Mutating a minibinder against EthD

A methionine, flexible and hydrophobic, sits among small alanines on a helix of our target, the ethyl tert-butyl ether degradation protein EthD. That helix, with a nearby loop and strand, is the site for a 64-residue minibinder. Nothing here is measured: both the structures and the outcomes are computed predictions.

Target sequence: MIKVTALYRWREGATFNHDYYHGEHMRIARAALQPLGLLRLESDRVLYPGEPRPGQVVALTNAFFGNLTQAQTAAKQTAAVLMADVPNYTNIAPESYIAQLNEHSLTTAA

Starting binder: SLSEEQMKVLFKLFKEQFPIFVDNLEEFVELVKKLGTFKTIKNVFANLDPEAKEAFLKWVKEDQ

Structure prediction before any mutation:
Amino acid sequence: MIKVTALYRWREGATFNHDYYHGEHMRIARAALQPLGLLRLESDRVLYPGEPRPGQVVALTNAFFGNLTQAQTAAKQTAAVLMADVPNYTNIAPESYIAQLNEHSLTTAA
Amino acid sequence: SLSEEQMKVLFKLFKEQFPIFVDNLEEFVELVKKLGTFKTIKNVFANLDPEAKEAFLKWVKEDQ
């Protein structure tokens, strides 16, 4: 499984509207990505440290796809609609990457 | 309108900031056309040098 991550690092003068990001932006993202093979969508609000310093991540999204080609295509095809919405919740430019998910089970002892 | 050289400079700057959204100049040109004159363009390119940013915004306006 392939994970596409977009994360937001705090900087001096930054603003971030968490309610909009986890609400409306995720609705837009789900609608745009779901036809393109989206398997799972997560968004995180960083709770600790509560007062971010420059360089600290304050929020992020993980979008999951079956393979690298689907993930790359989805990122390219949705870039316009997703980037158009960014000013509605932040003045931070996201950092992004695509990674191989390696999941580890913790339930083998039952 | 933007020269070919100005567009290549803008693509290089965009690719450095957002490497997963475009692989080549053709994809970048298509993306820019879809973004239009949205205020988000300024925020997305906040770290562009002033000359490149001005040229980019002029081109987007003329493409409307």

The methionine is the target's Met83, initially contacted by binder residues Phe14, Phe18, Phe21 and Val44. Each round mutates the parent sequence, meaning the best binder so far, and is compared with it.

In round 1, with L31W, affinity for the target will probably decrease. Leu31, in the binder's second helix, lies against the target's Ala79 and Ala80, whereas the mutant cannot be placed reliably. Tryptophan may be too bulky this close to the target helix. The parent sequence stays.

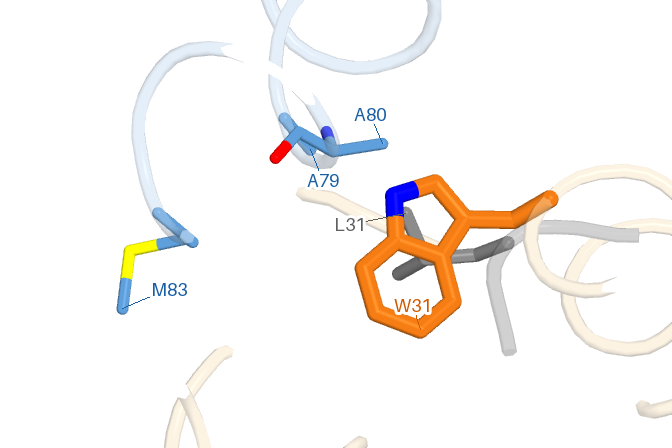
L31W near target Ala79, Ala80 and Met83, with the old side chain gray, the new one orange and target residues blue. Dashes in these pictures mark polar contacts in a single prediction; some don't hold up in repeat predictions, and the text doesn't count them.

Round 2 combines F18L, E27W and T40I, which are predicted to make the binder bind worse. In the parent sequence, Phe18 meets target Met83 and Pro94, Glu27 forms a salt bridge with target Lys76, and Thr40 touches target Ala84 and Pro87. The mutant has no dependable binding mode and is dropped, with no way to assign blame.

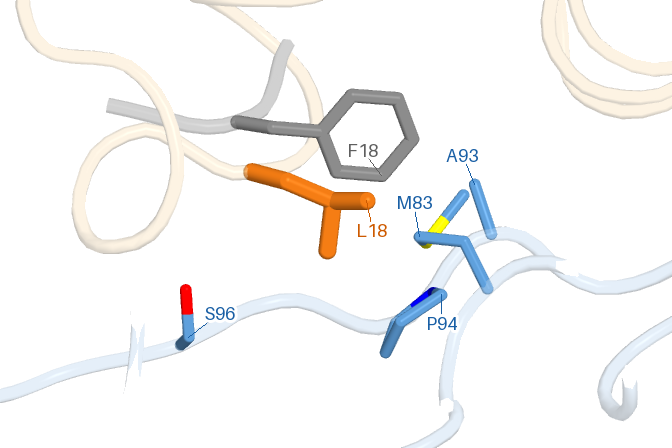
F18L near target Met83, Ala93, Pro94 and Ser96.

Taken on its own, E27M in round 3 appears binding-neutral in the prediction. Methionine at this second-helix position still lies along target Lys76 but cannot form the salt bridge, so that charge pair seems dispensable. Glu27 stays.

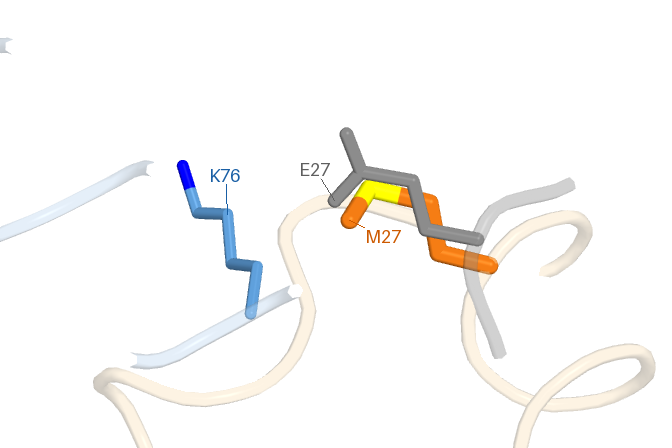
E27M beside target Lys76.

Round 4's variant, T40W, shows essentially no change in computed affinity. This third-helix position trades target Ala84 and Pro87 for Met83, while the binder's Val44 loses its contact with Met83. One hydrophobic contact may simply replace another, and the mutation is not kept.

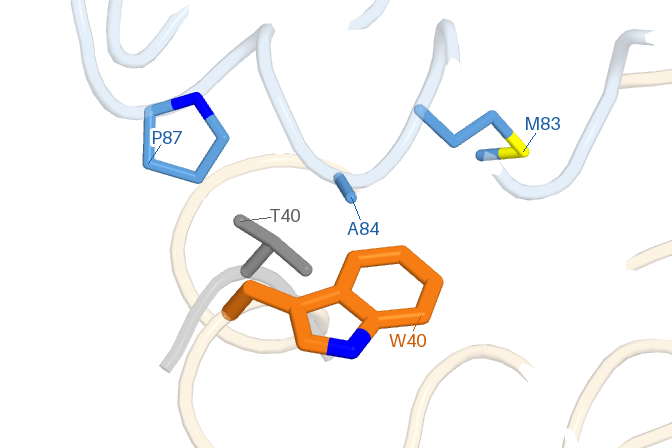
T40W near target Met83, Ala84 and Pro87.

With F18A in round 5, affinity is expected to fall. The ring of Phe18 reaches from a binder loop to target Met83 and Pro94, and with only a methyl group there, no convincing complex forms. Lost hydrophobic packing is the likely reason, so Phe18 remains.

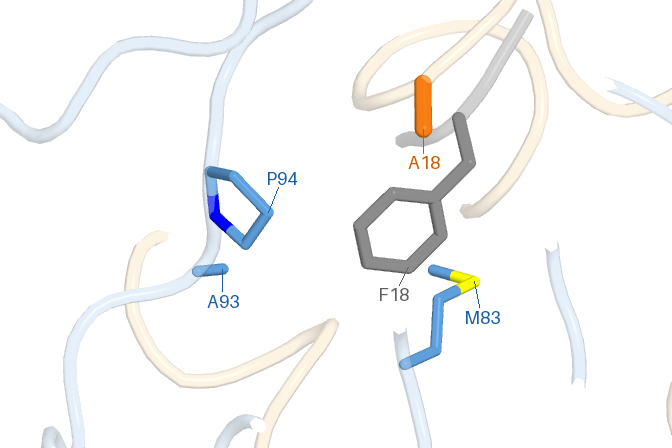
F18A near target Met83, Ala93 and Pro94.

In round 6, F21L leaves the modelled binding about the same. From the same binder loop, leucine reaches target Ala75, Ala79 and Met83 just as phenylalanine does, suggesting that this nonpolar patch does not require a ring. The parent sequence is unchanged.

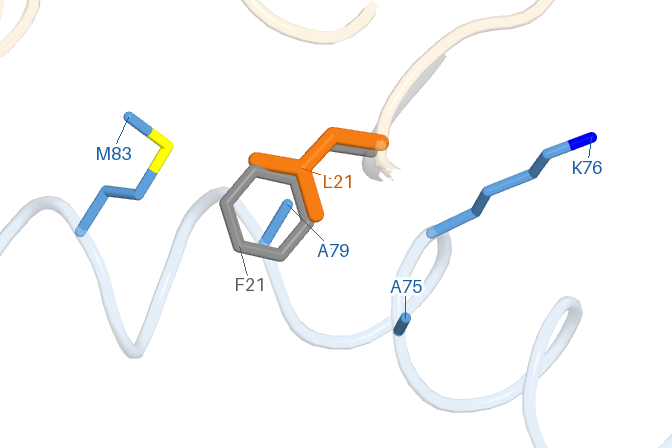
F21L near target Ala75, Lys76, Ala79 and Met83.

By itself, E27K in round 7 is predicted to disfavor binding. The acid paired with target Lys76 becomes a positive charge, and the binder's placement turns uncertain. Since neutral methionine is tolerated, repulsion is a likelier cause than the missing salt bridge. Glu27 is retained.

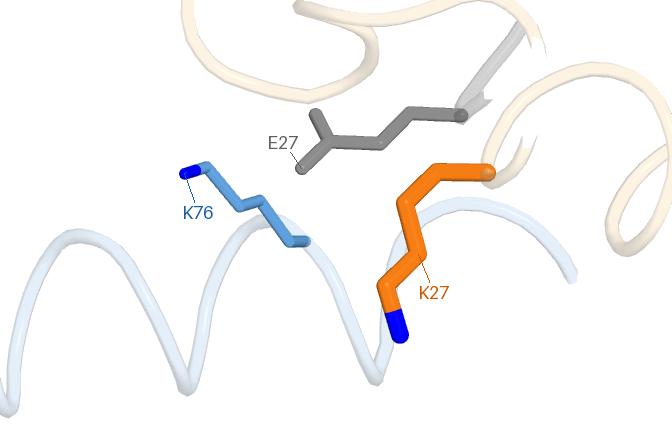
E27K beside target Lys76.

Round 8's variant, F38E, shows a large gain in predicted affinity. Neither residue at this third-helix position keeps contact with the target, but the interface shifts. The binder's Gln17 gains a hydrogen bond to the backbone of target Pro94, and its Lys39 and Lys42 reach target Ala84 and Pro87, while its Leu31 and Val44 lose their packing. Replacing a hydrophobic ring with a charge may alter how the helices settle, though the contacts give no direct explanation. This becomes the parent sequence.

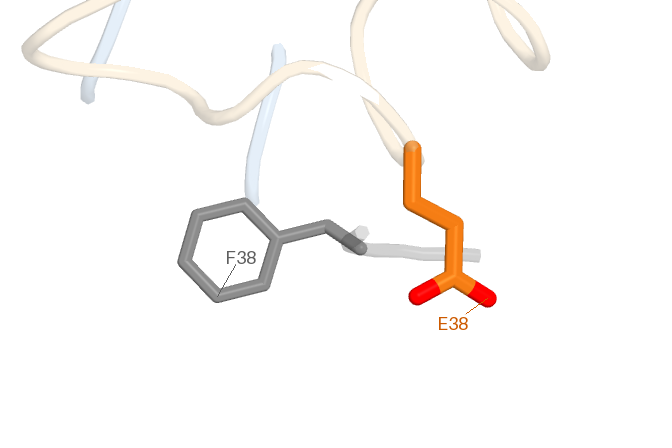
F38E, with the old binder laid onto the new pose and no target residue close enough to draw.

With Q17Y, I20F and K39E in round 9, affinity is expected to drop sharply. In the parent sequence, Gln17 bonds to target Pro94, Ile20 rests on target Ala75, Ser96 and Ile98, and Lys39 touches target Ala84. The mutant finds no reliable position and is discarded. A lost hydrogen bond or crowding at the strand could be responsible, but the effects cannot be separated.

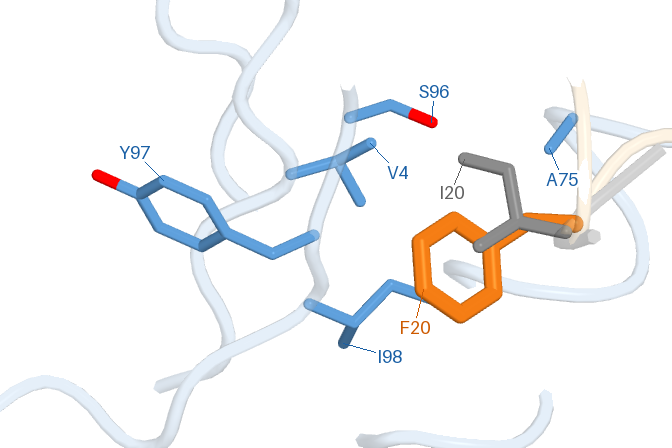
I20F near target Val4, Ala75, Ser96, Tyr97 and Ile98.

In round 10, N47Y is predicted to make the binder bind worse. Tyrosine preserves this loop position's packing and hydrogen bond with target Ala93. However, binder Gln17 loses target Ala93 and Pro94, and binder Lys42 loses target Pro87, so fitting the ring in may disturb other contacts. Asn47 stays.

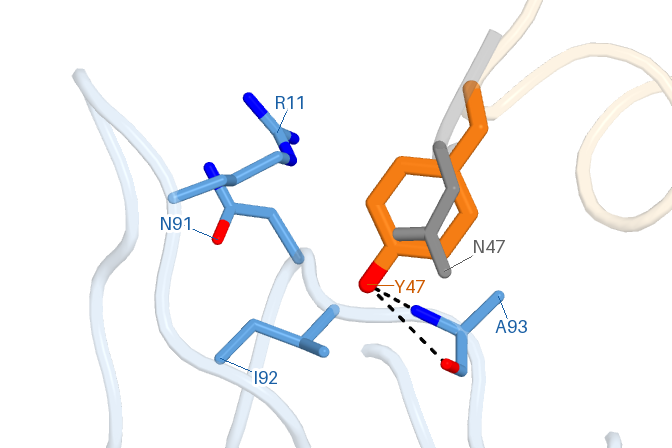
N47Y near target Arg11, Asn91, Ile92 and Ala93.

On its own, K34R in round 11 strongly disfavors binding in the model. Lys34, in the binder's second helix, only grazes target Ala80, and arginine also brushes target Lys76 and Gln77. Binder Ile20 and Val44 gain contacts, but Gln17 loses its hydrogen bond and Leu35 comes away from target Met83 and Ala84. Those indirect losses may explain why so conservative a swap is costly. Lys34 is kept.

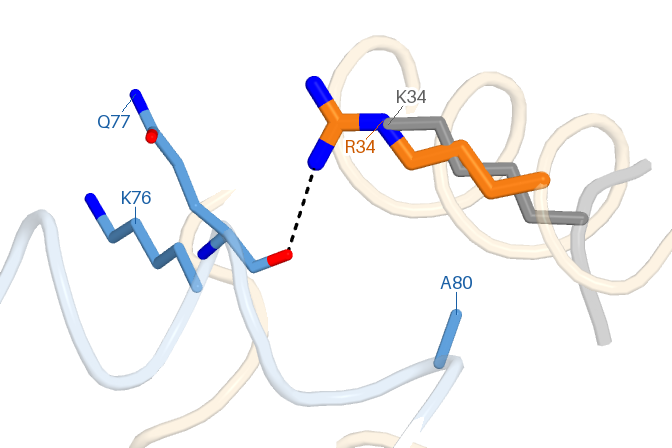
K34R near target Lys76, Gln77 and Ala80.

Round 12's variant, L48K, gives a gain in computed affinity. This loop position has no lasting target contact before or after, but binder Ile20 now reaches target Tyr97, and binder Asn47 hydrogen-bonds to target Arg11. The benefit is presumably indirect, perhaps through the loop's shape. L48K joins F38E in the parent sequence.

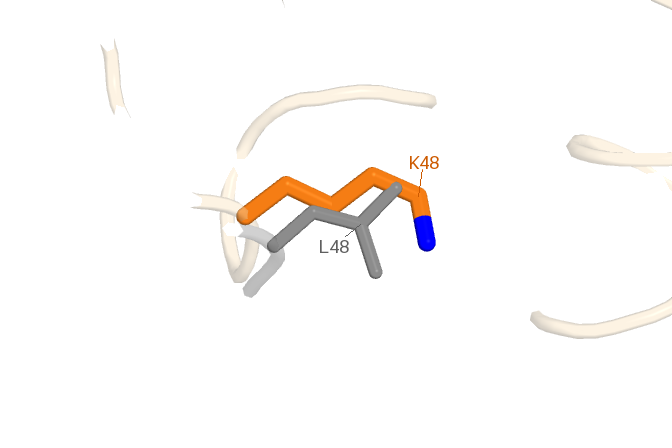
L48K, with no target residue near enough to show.

With F21Y, N43M and K53Y in round 13, affinity is predicted to increase. The binder's Tyr21 keeps the old ring's contacts and adds a hydrogen bond to target Ser96. Where its Asn43 touched only target Met83, the longer, nonpolar Met43 also covers Val86 and Ala93. Position 53, in the fourth helix, stays off the interface, and binder Gln17, Ile20 and Lys42 give up some packing. Tyr21 and Met43 are plausible contributors, but neither is isolated. All three mutations are carried forward.

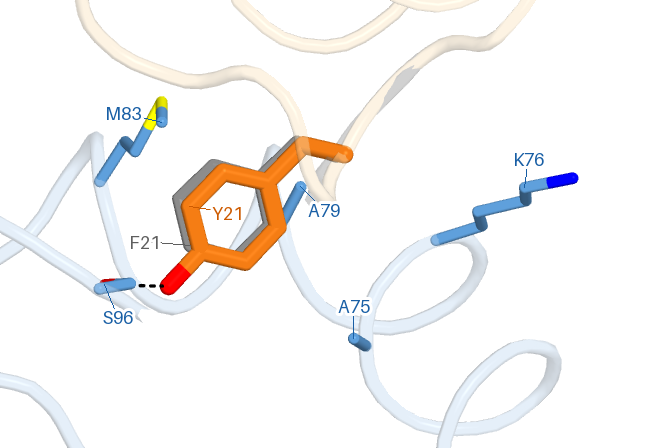
F21Y near target Ala75, Ala79, Met83 and Ser96.

In round 14, Y21Q, E38L and M43N make the modelled binding much worse. Binder Gln21 still bonds to target Ser96 but loses Ala75 and Met83. Binder Asn43 holds none of methionine's contacts, and position 38, still away from the target, is hydrophobic again. Thinner packing around Met83 is a reasonable guess, though any of the three could matter. None is kept.

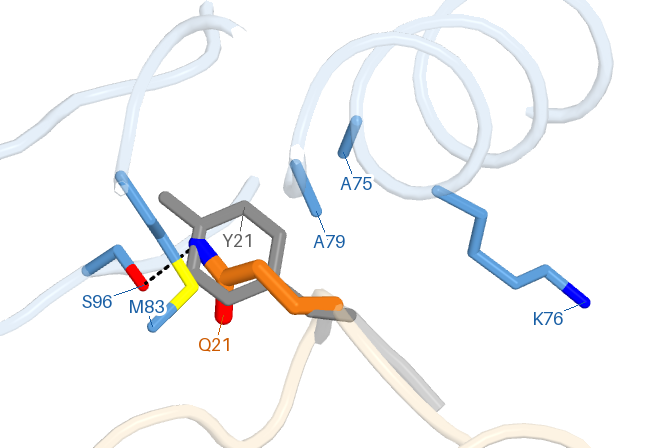
Y21Q near target Ala75, Ala79, Met83 and Ser96.

Taken together, L31M, L35P and M43F in round 15 are predicted to disfavor binding strongly. Binder Met31 meets the target helix more fully than leucine did, but Pro35 loses target Ala80, and binder Phe43 exchanges target Val86 and Ala93 for Pro94. Proline may distort the second helix, although it is not tested alone. The parent sequence stands.

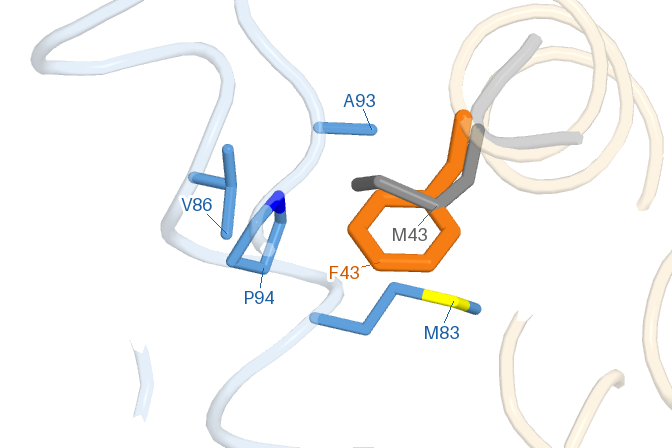
M43F near target Met83, Val86, Ala93 and Pro94.

Round 16's variant, F18Y, shows a loss in predicted affinity. Both rings touch target Met83, Ala93 and Pro94, while Ala93 gains binder Gln17 and loses binder Met43. The contacts explain little, but a hydroxyl may be unwelcome in such nonpolar surroundings. Phe18 stays.

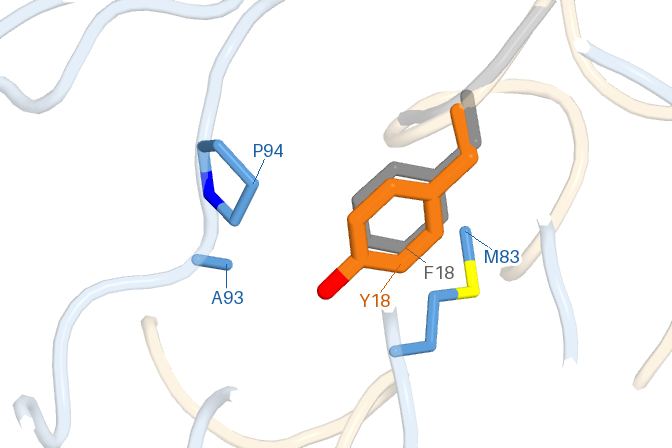
F18Y near target Met83, Ala93 and Pro94.

With Y21D in round 17, expected affinity falls steeply. The binder's Tyr21 spans target Ala75, Ala79, Met83 and Ser96, whereas the aspartate mutant yields no trustworthy complex and is dropped. A short, charged side chain probably cannot cover this mostly hydrophobic patch and is costly to bury.

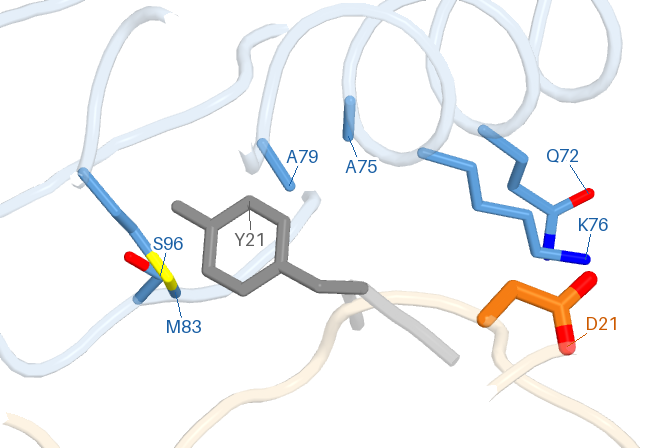
Y21D laid onto the earlier design's pose, near target Ala75, Ala79, Met83 and Ser96.

In round 18, M43Y makes little difference to predicted binding. Tyrosine retains methionine's contacts and adds target Pro94, and binder Leu31 gains packing. Meanwhile binder Phe18 loses target Met83 and Pro94, and binder Gln17 loses its hydrogen bond. Gains and losses seem to cancel, so Met43 remains.

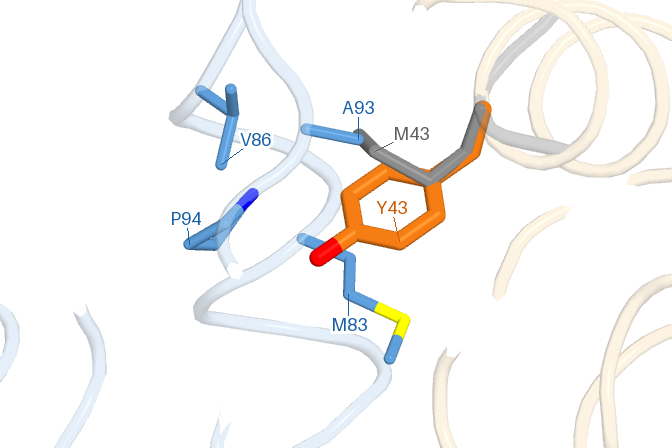
M43Y near target Met83, Val86, Ala93 and Pro94.

Taken alone, Y21I in round 19 appears binding-neutral in the model. Isoleucine keeps target Ala75 and Ala79 but gives up Met83 and the hydrogen bond to Ser96. Hydrophobic cover of the alanines may therefore matter more than that bond. The parent sequence keeps Tyr21.

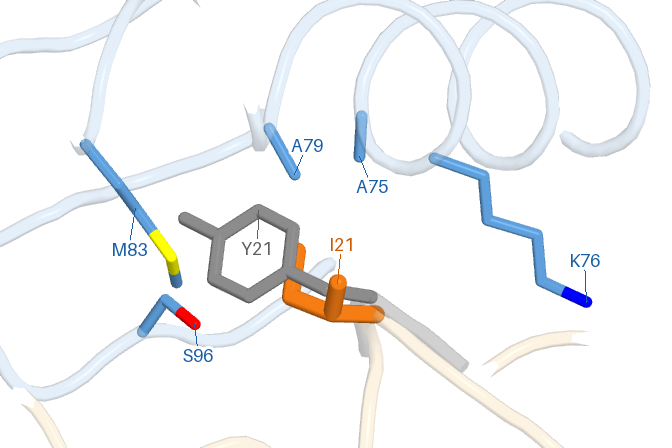
Y21I near target Ala75, Ala79, Met83 and Ser96.

The best design overall comes from round 13 and carries F21Y, F38E, N43M, L48K and K53Y. It is predicted to bind far better than the starting binder, with a confidently modelled interface.

Final sequence: SLSEEQMKVLFKLFKEQFPIYVDNLEEFVELVKKLGTEKTIKMVFANKDPEAYEAFLKWVKEDQ

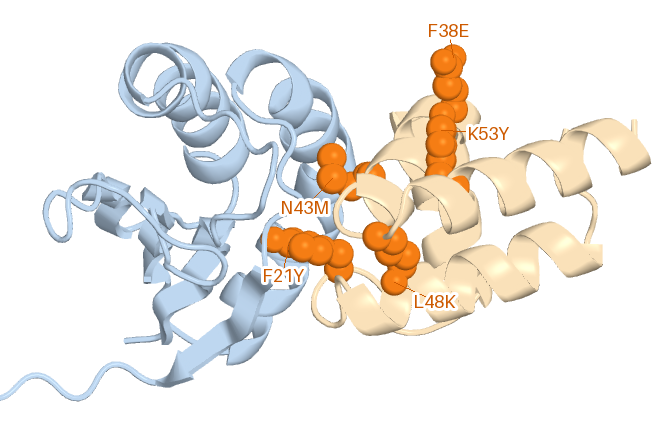
The whole final complex, with the target pale blue, the binder pale orange and side chains that differ from the start as orange spheres.

For this target, the predictions favor a hydrophobic collar around Met83, supplied by the binder's Phe14, Phe18, Tyr21, Leu35 and Met43. Position 18 prefers phenylalanine to alanine or tyrosine. Position 21 accepts aromatic or branched hydrophobic side chains over target Ala75 and Ala79, and position 43 does about equally well with methionine or tyrosine. Around that core, binder Ile20 lies on the target strand, binder Gln17 and Asn47 hydrogen-bond to the target's loop backbone, and binder Asp23 and Glu27 pair with target Lys76, although methionine also serves at 27. Away from the interface, the predictions favor Glu38 and Lys48 over the binder's original hydrophobic residues.

They argue against a positive charge at binder position 27, aspartate at 21, tryptophan at 31, arginine at 34 and tyrosine at 47. Even when a larger side chain keeps its own contacts, check what it costs the rest of the interface.